# Designing a nanobody against a hemerythrin family protein

The target is a hemerythrin family protein from Sporomusaceae.

Target sequence: MALQGWESRFALNVPAMDADHQKLVSMISSLYDSMKKGESKQVVSQLVTELNSYASTHFENEEKMLAMNNHPEISLQKEQHIQFLNKIGEFKASVDVGKLNTSVEMLTYLNNWFLNHIMKIDIKYKK

Starting nanobody, numbered sequentially along its chain: QVQLVESGGGLVQPGRSLRLSCAASGYTFSKYSAAWYRQAPGKQRELVASIFISGKTLYADSVKGRFTISRDNGKNTVYLQMNSLKPEDTAVYYCNVAITEYWGQGTQVTVSS

A model of the two together, with the target as the first chain:
């Protein structure tokens, strides 16, 4: 089925973070659509690299904000961010070896993992 | 910032073995996945093997059963053991950590009779 998309309940009322989160969800959806359209693994792999770059920058900025605010769970946030980037790496490896069915399942898992991270972990810095 | 140095390439006869090393520096290596890619002249870079933070591995079909990826987190090093080498394995081999856009110079592997 289609991936779960962005919903207003995911908003944390931190505009820069909310914009990044919406963009990340959009990039994952675009990847899913590209795979379903049968775009080449080279094209999909490049989109994964772009997703990784955006996610890495977002996490760096988010962690900086959390550090400045003395967020009590910044270590958990950092560990979760490493896990997310590792999952992107697993997904890219699956794409690069041409395992389409596994790659679609992994992307769906990644999307759900990210939205759950927002709802259970990021929610703790909601304004 | 992660810096990567590949080594261990060379010219070998078909059927022989080589072991490639990738030394990472400047960061905590154990928190990232690692991979080996290769690129033959006139071809696109392709994934050879990956090792993930969990220890799970993944191999391209063309090397499965012949190549083994491993890591030594204490030495910040990733290895590729290449057995039963074939002429089609001839390429420059690159390692990559955490799917960065940065690639080292690589190490040349040439399998030729």
């Amino acid at each position: 089925m289609a991936l779960q998309g962005w919903e207003s309940r995911f908003a944390l009322n931190v505009p820069a973070m909310d914009a990044d989160h919406q963009k990340l969800v959009s990039m994952i959806s675009s990847l899913y659509d590209s795979m379903k359209k049968g775009e080449s693994k080279q094209v999909v792999s490049q989109l994964v690299t772009e997703l990784n770059s955006y996610a890495s920058t977002h996490f760096e900025n988010e962690e900086k904000m959390l550090a400045m605010n003395n967020h009590p769970e910044i270590s958990l946030q950092k560990e979760q961010h490493i896990q997310f980037l590792n999952k992107i790496g697993e997904f890219k490896a699956s794409v690069d070896v041409g395992k389409l069915n596994t790659s679609v399942e992994m992307l769906t898992y990644l999307n759900n993992w990210f939205l759950n991270h927002i709802m259970k972990i990021d929610i703790k810095y909601k304004k | 910032q992660v810096q990567l140095v590949e080594s261990g390439g060379g010219l070998v006869q078909p059927g022989r073995s080589l072991r490639l090393s990738c030394a990472a520096s400047g960061y905590t290596f154990s928190k990232y996945s690692a991979a080996w890619y290769r690129q033959a002249p006139g071809k696109q870079r392709e994934l050879v093997a990956s090792i993930f933070i969990s220890g799970k591995t993944l191999y391209a079909d063309s090397v499965k059963g012949r190549f083994t990826i491993s890591r030594d987190n204490g030495k910040n090093t990733v290895y590729l053991q290449m057995n039963s080498l074939k002429p089609e394995d001839t390429a420059v081999y690159y390692c990559n950590v955490a799917i960065t856009e940065y690639w080292g110079q690589g190490t040349q592997v040439t399998v030729s009779s």

All structures and binding effects described here are predicted by computation, and none has been measured.

## The three binding loops

What happens if the binder's Tyr32, a CDR1 residue that only grazes target Asn86, becomes Asp? The starting nanobody serves as the reference, meaning the best design so far.

Prediction: Tyr32 to Asp is expected to hurt greatly, and the reference stands. No reliable binding arrangement emerges. The faint original contact does not explain so large a loss, though the ring may support the loop, or a negative charge may be unwelcome here.

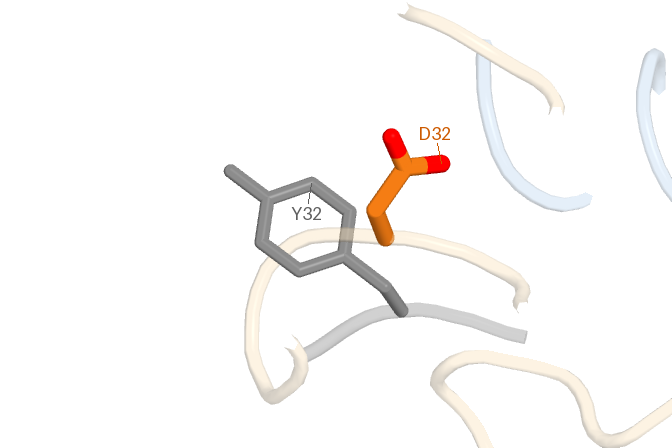
Binder Tyr32 to Asp, with the old side chain gray and the new one orange; target residues, blue in close-ups, are too distant to appear here. Only one of the repeated predictions is pictured each time, with dashes for its possible hydrogen bonds; some don't hold up in repeat predictions, and the text doesn't count them.

In CDR3, binder Ile99 rests against target Asn52, Gly89 and Lys92. What does Ile99 to Pro do?

Prediction: Little change is expected, so Ile99 stays. Proline keeps the same neighbours and adds a backbone hydrogen bond to target Thr49, while binder Ser33 gains one to target Asn86. New hydrogen bonds need not bring a net gain, perhaps because they replace bonds to water.

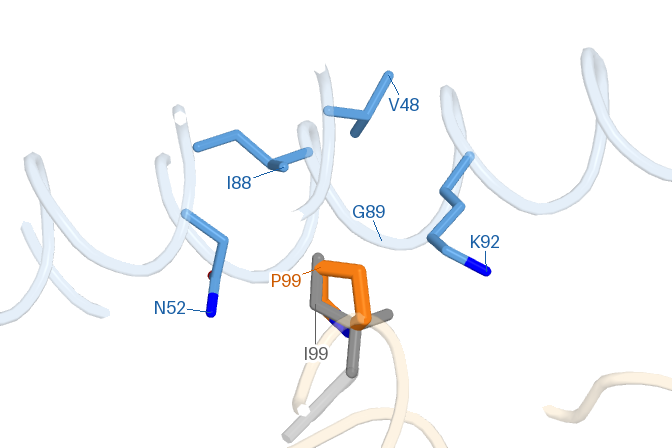
Binder Ile99 to Pro, near target Asn52, Gly89 and Lys92.

In the binder's CDR2, Phe52 lies against target Glu90 and Ala93, and Leu58 against target Ala93 and Val97. How does a design with Phe52 to Lys and Leu58 to Thr fare?

Prediction: The pair is expected to hurt badly and is dropped. The binder can no longer be placed with confidence. Both substitutions make a nonpolar contact surface more polar, a plausible cause, but their shares cannot be separated.

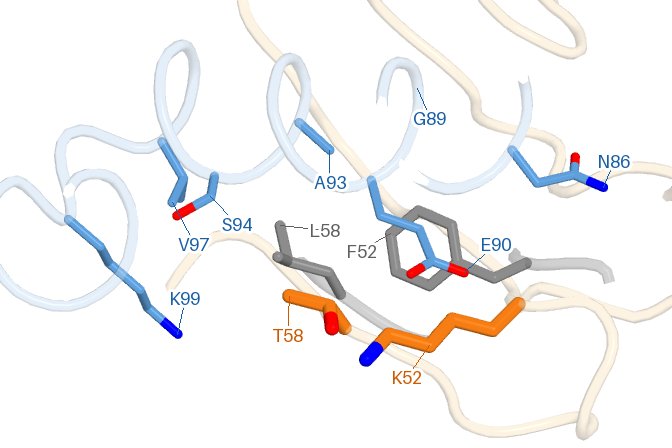
Binder Phe52 to Lys and Leu58 to Thr, with target Glu90, Ala93 and Val97.

Binder Ser33 brushes target Asn86 and Gly89, close to where binder Phe52 meets target Glu90 and Ala93. What about Ser33 to Phe with Phe52 to Tyr?

Prediction: Together they are expected to hurt severely, leaving the reference as it is. The modelled complex is too uncertain to read. Both side chains grow, so crowding is a possible explanation.

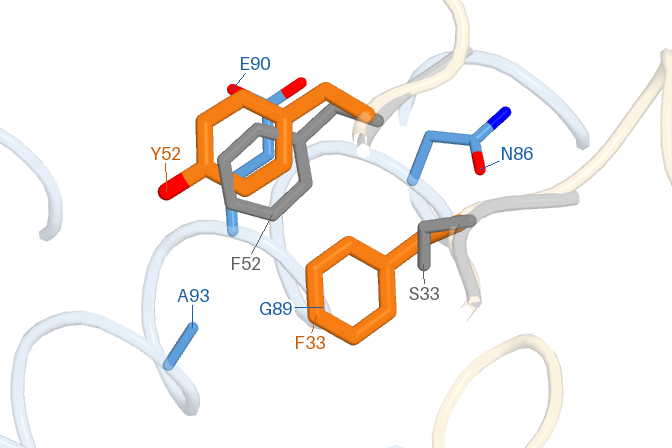
Binder Ser33 to Phe and Phe52 to Tyr, with target Asn86, Gly89, Glu90 and Ala93.

Suppose the binder's only substitution is Phe52 to Asn. What follows from removing the ring beside target Glu90 and Ala93?

Prediction: Binding is expected to stay about the same, and Phe52 is retained. Asparagine still meets target Glu90 but loses Ala93. The ring thus appears dispensable, which casts some suspicion on the substitutions that accompany the earlier changes at this position.

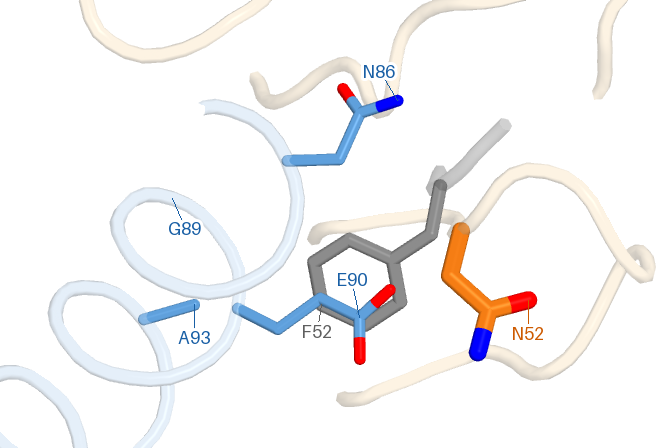
Binder Phe52 to Asn, beside target Glu90 and Ala93.

What if binder Ser33, in light contact with target Asn86 and Gly89, becomes Gly, while binder Leu58, against target Ala93 and Val97, becomes Arg?

Prediction: This combination is expected to hurt a great deal and is set aside. It yields no trustworthy complex. Glycine may loosen CDR1, and arginine brings charge to a nonpolar patch, so either could be responsible.

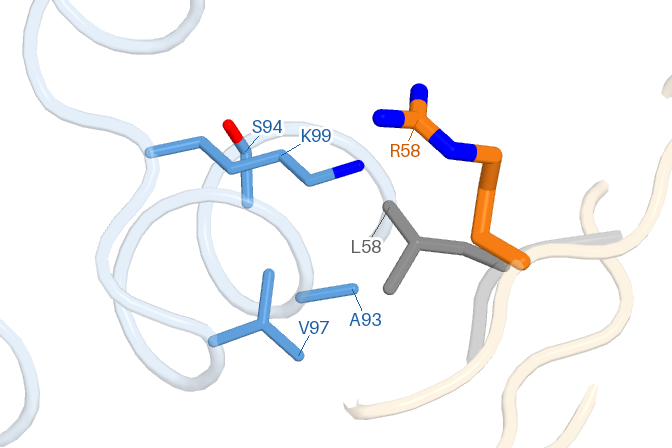
Binder Leu58 to Arg, laid onto the earlier design's pose, near target Ala93, Ser94, Val97 and Lys99.

## Along the target helix from Leu85 to Val97

Binder Ala98 in CDR3 scarcely reaches target Asn52. What comes of Ala98 to Pro?

Prediction: Proline is expected to help, and this design becomes the reference. Pro98 makes a backbone hydrogen bond to target Asn52 and settles against target Leu85, Asn86 and Gly89, although binder Ile99 loses its packing with target Asn52 and Lys92. Proline restricts the backbone and may hold the loop in a shape that suits the helix.

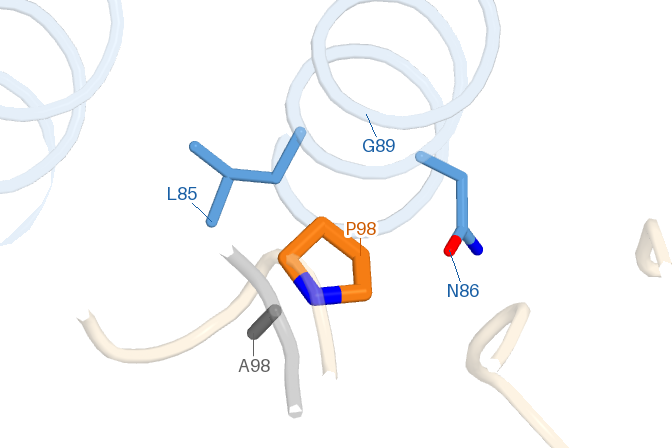
Binder Ala98 to Pro, with target Leu85, Asn86 and Gly89.

Binder Phe52 now contacts target Glu90, and binder Leu58 contacts target Ala93, Val97 and Lys99. Where do Phe52 to Leu and Leu58 to Gly lead?

Prediction: They are expected to hurt heavily, and neither is kept. The binder's placement becomes uncertain. Since position 52 has tolerated asparagine, losing the whole side chain at 58 is the likelier cause, though this design does not isolate it.

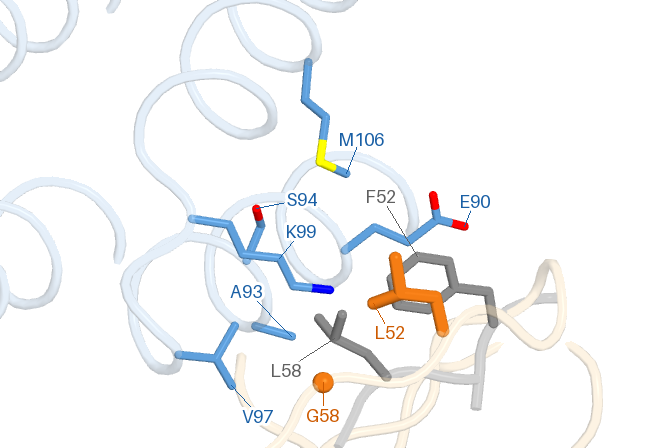
Binder Phe52 to Leu and Leu58 to Gly, with target Glu90, Ala93, Val97 and Lys99.

Binder Ser33 hydrogen-bonds through its backbone to target Asn86, and binder Ile53 skims target Asn86 and Glu90. What is the effect of Ser33 to Leu with Ile53 to Val?

Prediction: The pair is expected to help, and both enter the reference. Leu33 keeps the backbone bond and adds packing against target Asn86, Gly89 and Glu90, while Val53 only grazes Asn86. Glycine leaves a shallow hollow on a helix, and leucine may fill the one at Gly89. That points toward Leu33, but the credit belongs to the pair.

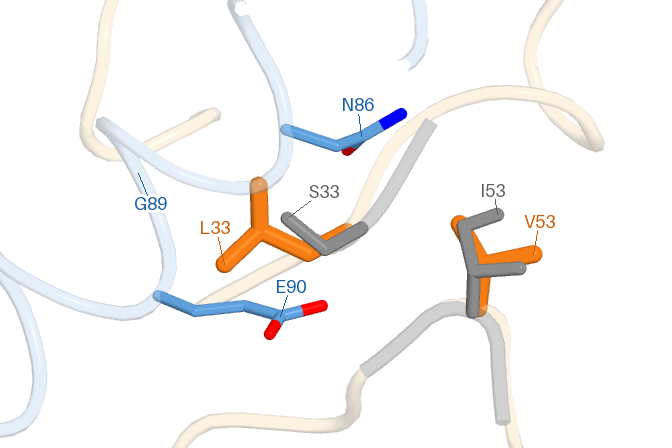
Binder Ser33 to Leu and Ile53 to Val, with target Asn86, Gly89 and Glu90.

In this reference, binder Ser50 has only slight contact with target Ala93, as does binder Pro98 with target Gly89. How do Ser50 to Asp and Pro98 to Ile play out?

Prediction: Expect them to hurt sharply, so the reference holds. No dependable complex is predicted. Removing proline may release CDR3 from a useful shape, and aspartate may bury a charge with no partner.

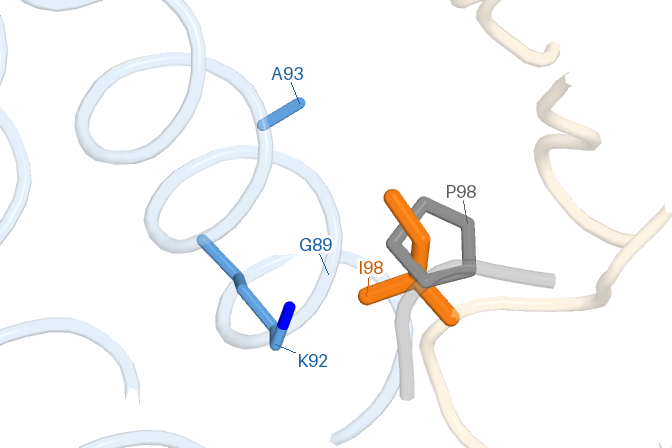
Binder Pro98 to Ile, near target Gly89, Lys92 and Ala93.

## The patches around target Ile82 and Val97

Binder Tyr32 now leans on target Ile82, while binder Leu58 covers target Ala93, Val97 and Lys99. What results from Tyr32 to Phe with Leu58 to Pro?

Prediction: These substitutions are expected to hurt greatly and are discarded. Phe32 preserves the Ile82 contact, whereas Pro58 has no lasting contact with the target. The loss at 58 is the more visible explanation, although the missing tyrosine hydroxyl could also matter.

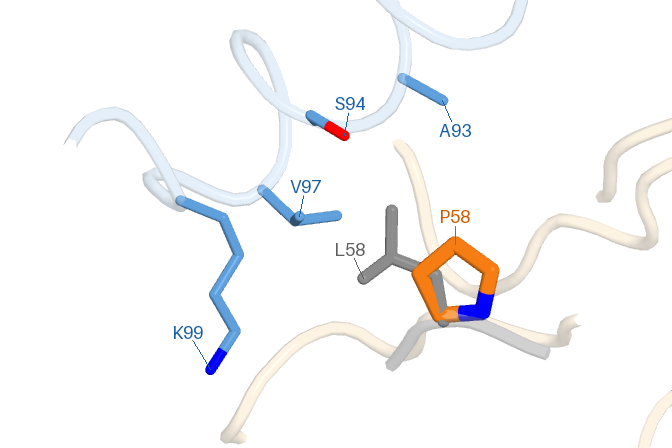
Binder Leu58 to Pro, with target Ala93, Ser94, Val97 and Lys99.

And if binder Leu58 alone changes, to Lys, over the same target Ala93, Val97 and Lys99?

Prediction: By itself, lysine is expected to hurt severely, and Leu58 remains. The binder finds no convincing position. Leucine's branched hydrocarbon probably suits target Ala93 and Val97, whereas lysine brings a positive charge to that patch and close to target Lys99.

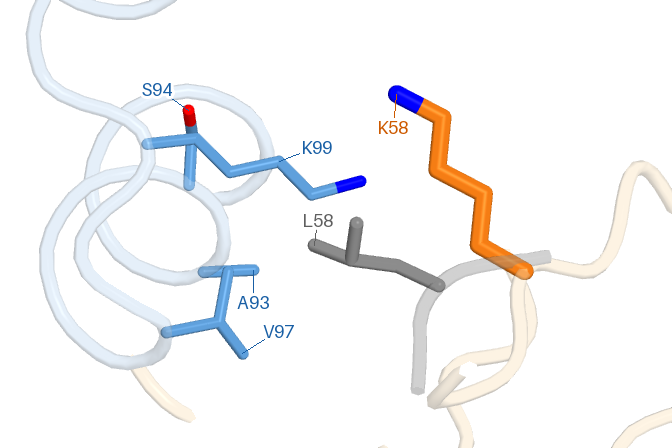
Binder Leu58 to Lys, with target Ala93, Ser94, Val97 and Lys99.

## CDR3 and the rim of the interface

Binder Ile99 now makes a backbone hydrogen bond to target Asn52 and touches target Leu85. Does Ile99 to Val matter?

Prediction: It is expected to make little difference and is not adopted here. Valine keeps the hydrogen bond and loses the Leu85 contact. As with proline earlier, the exact side chain at 99 seems to count for little.

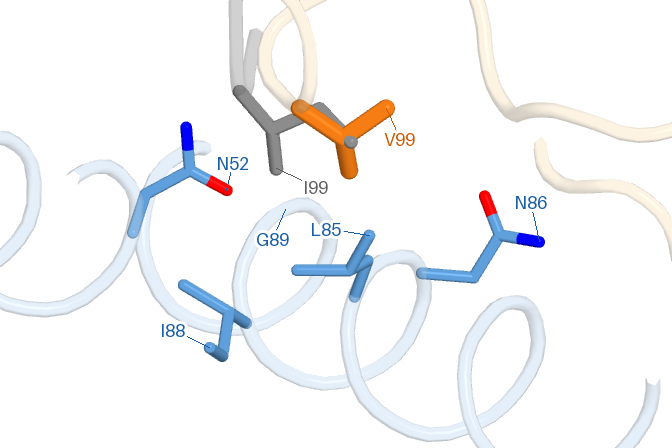
Binder Ile99 to Val, near target Asn52, Leu85 and Asn86.

With the ring of binder Tyr32 resting on target Ile82, how does Tyr32 to Leu compare?

Prediction: Leucine is expected to hurt, so the reference keeps tyrosine. Leu32 makes only glancing contact with target Ile82 and Asn86. Being nonpolar is apparently not enough, and the ring's reach or flat shape may be what fits.

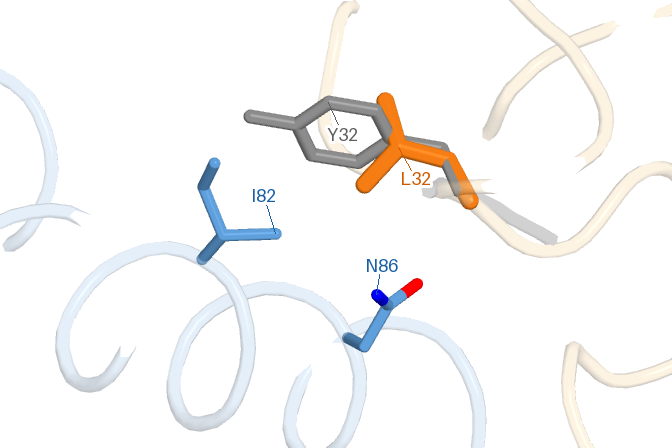
Binder Tyr32 to Leu, with target Ile82 and Asn86.

Binder Tyr59 in CDR2 just reaches target Val97. What does removing its hydroxyl, with Tyr59 to Phe, change?

Prediction: The expected effect is negligible, and Tyr59 stays. Phenylalanine has the same faint contact, suggesting that the hydroxyl contributes little to the interface.

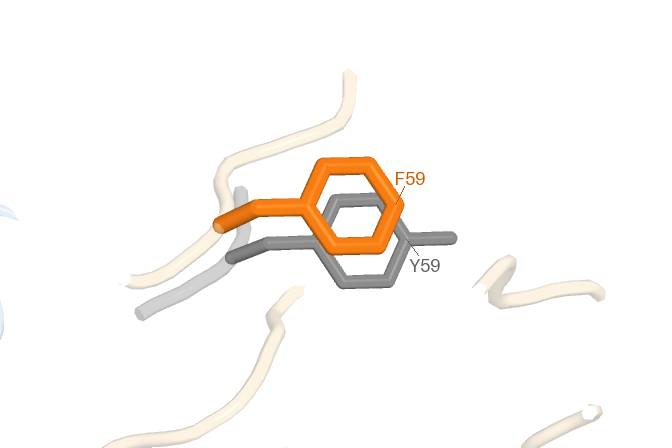
Binder Tyr59 to Phe, with no target residue near enough to be drawn.

Binder Ile99 bonds to target Asn52 and meets target Leu85, while binder Thr100 has no consistent target contact. What happens with Ile99 to Val and Thr100 to Leu together?

Prediction: They are expected to help, and the design becomes the reference. Val99 keeps the backbone bond and lies against target Leu85 and Asn86. Leu100 still has no steady partner on the target, but binder Glu101 gains hydrogen bonds to target Asn52 and the backbone of target Ser53. Because valine alone is neutral, Leu100 appears to make the difference, alone or with Val99, perhaps by reshaping the loop.

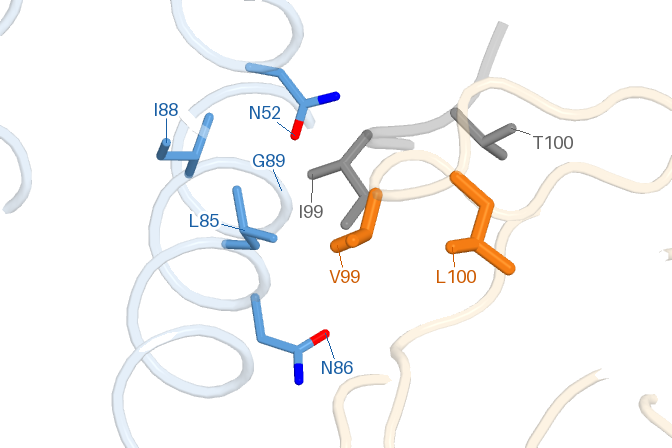
Binder Ile99 to Val and Thr100 to Leu, with target Asn52, Leu85 and Asn86.

Binder Tyr32 still sits on target Ile82, and binder Val53 brushes target Asn86. What do Tyr32 to Trp and Val53 to Ile bring?

Prediction: The pair is expected to hurt, and the reference is unchanged. Trp32 spreads over target Ile82, Leu85 and Asn86, Ile53 grazes target Glu90, and binder Glu101 gains contact with target Thr49. However, binder Lys31 loses its packing with target Ile82, binder Val99 its packing with target Asn86, and binder Tyr37 its hydrogen bond to target Lys92. The larger ring may displace its neighbours, though Ile53 could share the blame.

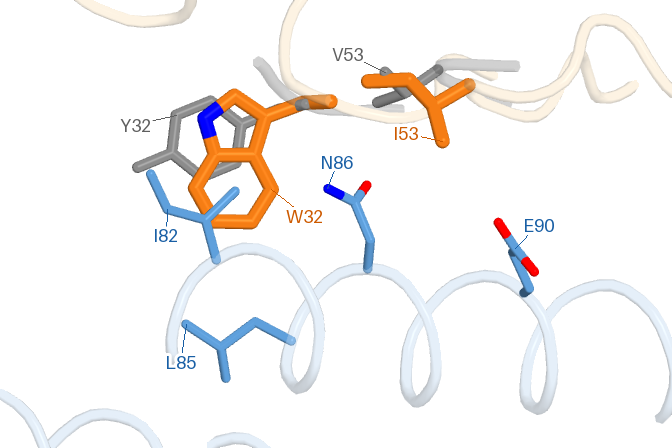
Binder Tyr32 to Trp and Val53 to Ile, with target Ile82, Leu85, Asn86 and Glu90.

## The whole interface

The best design overall carries Ser33 to Leu, Ile53 to Val, Ala98 to Pro, Ile99 to Val and Thr100 to Leu. It is predicted to bind far better than the starting nanobody, with a confidently modelled interface.

Final sequence: QVQLVESGGGLVQPGRSLRLSCAASGYTFSKYLAAWYRQAPGKQRELVASIFVSGKTLYADSVKGRFTISRDNGKNTVYLQMNSLKPEDTAVYYCNVPVLEYWGQGTQVTVSS

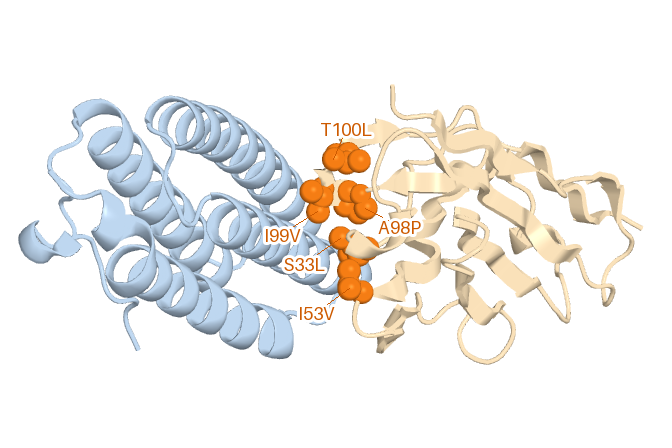
The final complex, with the target pale blue, the binder pale orange and the side chains that differ from the start as orange spheres.

The predictions favor a binder that covers the target helix from Ile82 to Val97 with fitted, mostly nonpolar side chains. In CDR1, Lys31 and Tyr32 meet target Ile82, and tyrosine is preferred over leucine or aspartate at 32. Leu33, favored together with Val53, covers target Asn86, Gly89 and Glu90.

Farther along, they favor leucine at binder position 58, beside target Ala93. Every design that replaces it fares far worse, though only lysine is tested alone. Binder Phe52 also contacts this stretch but can give way to asparagine. In the binder's framework, Leu47 lies against target Ala93, Asp96 and Val97, and Tyr37 hydrogen-bonds to target Lys92 and Asp96; neither is varied.

In CDR3, the predictions favor Pro98 followed by Val99 and Leu100, with the backbone at 99 bonding to target Asn52 and the polar Glu101 bonding to target Asn52 and Ser53. They argue against lysine at 58 and, less certainly, against shrinking that residue, adding bulk at 32, or pairing Asp50 with the loss of Pro98.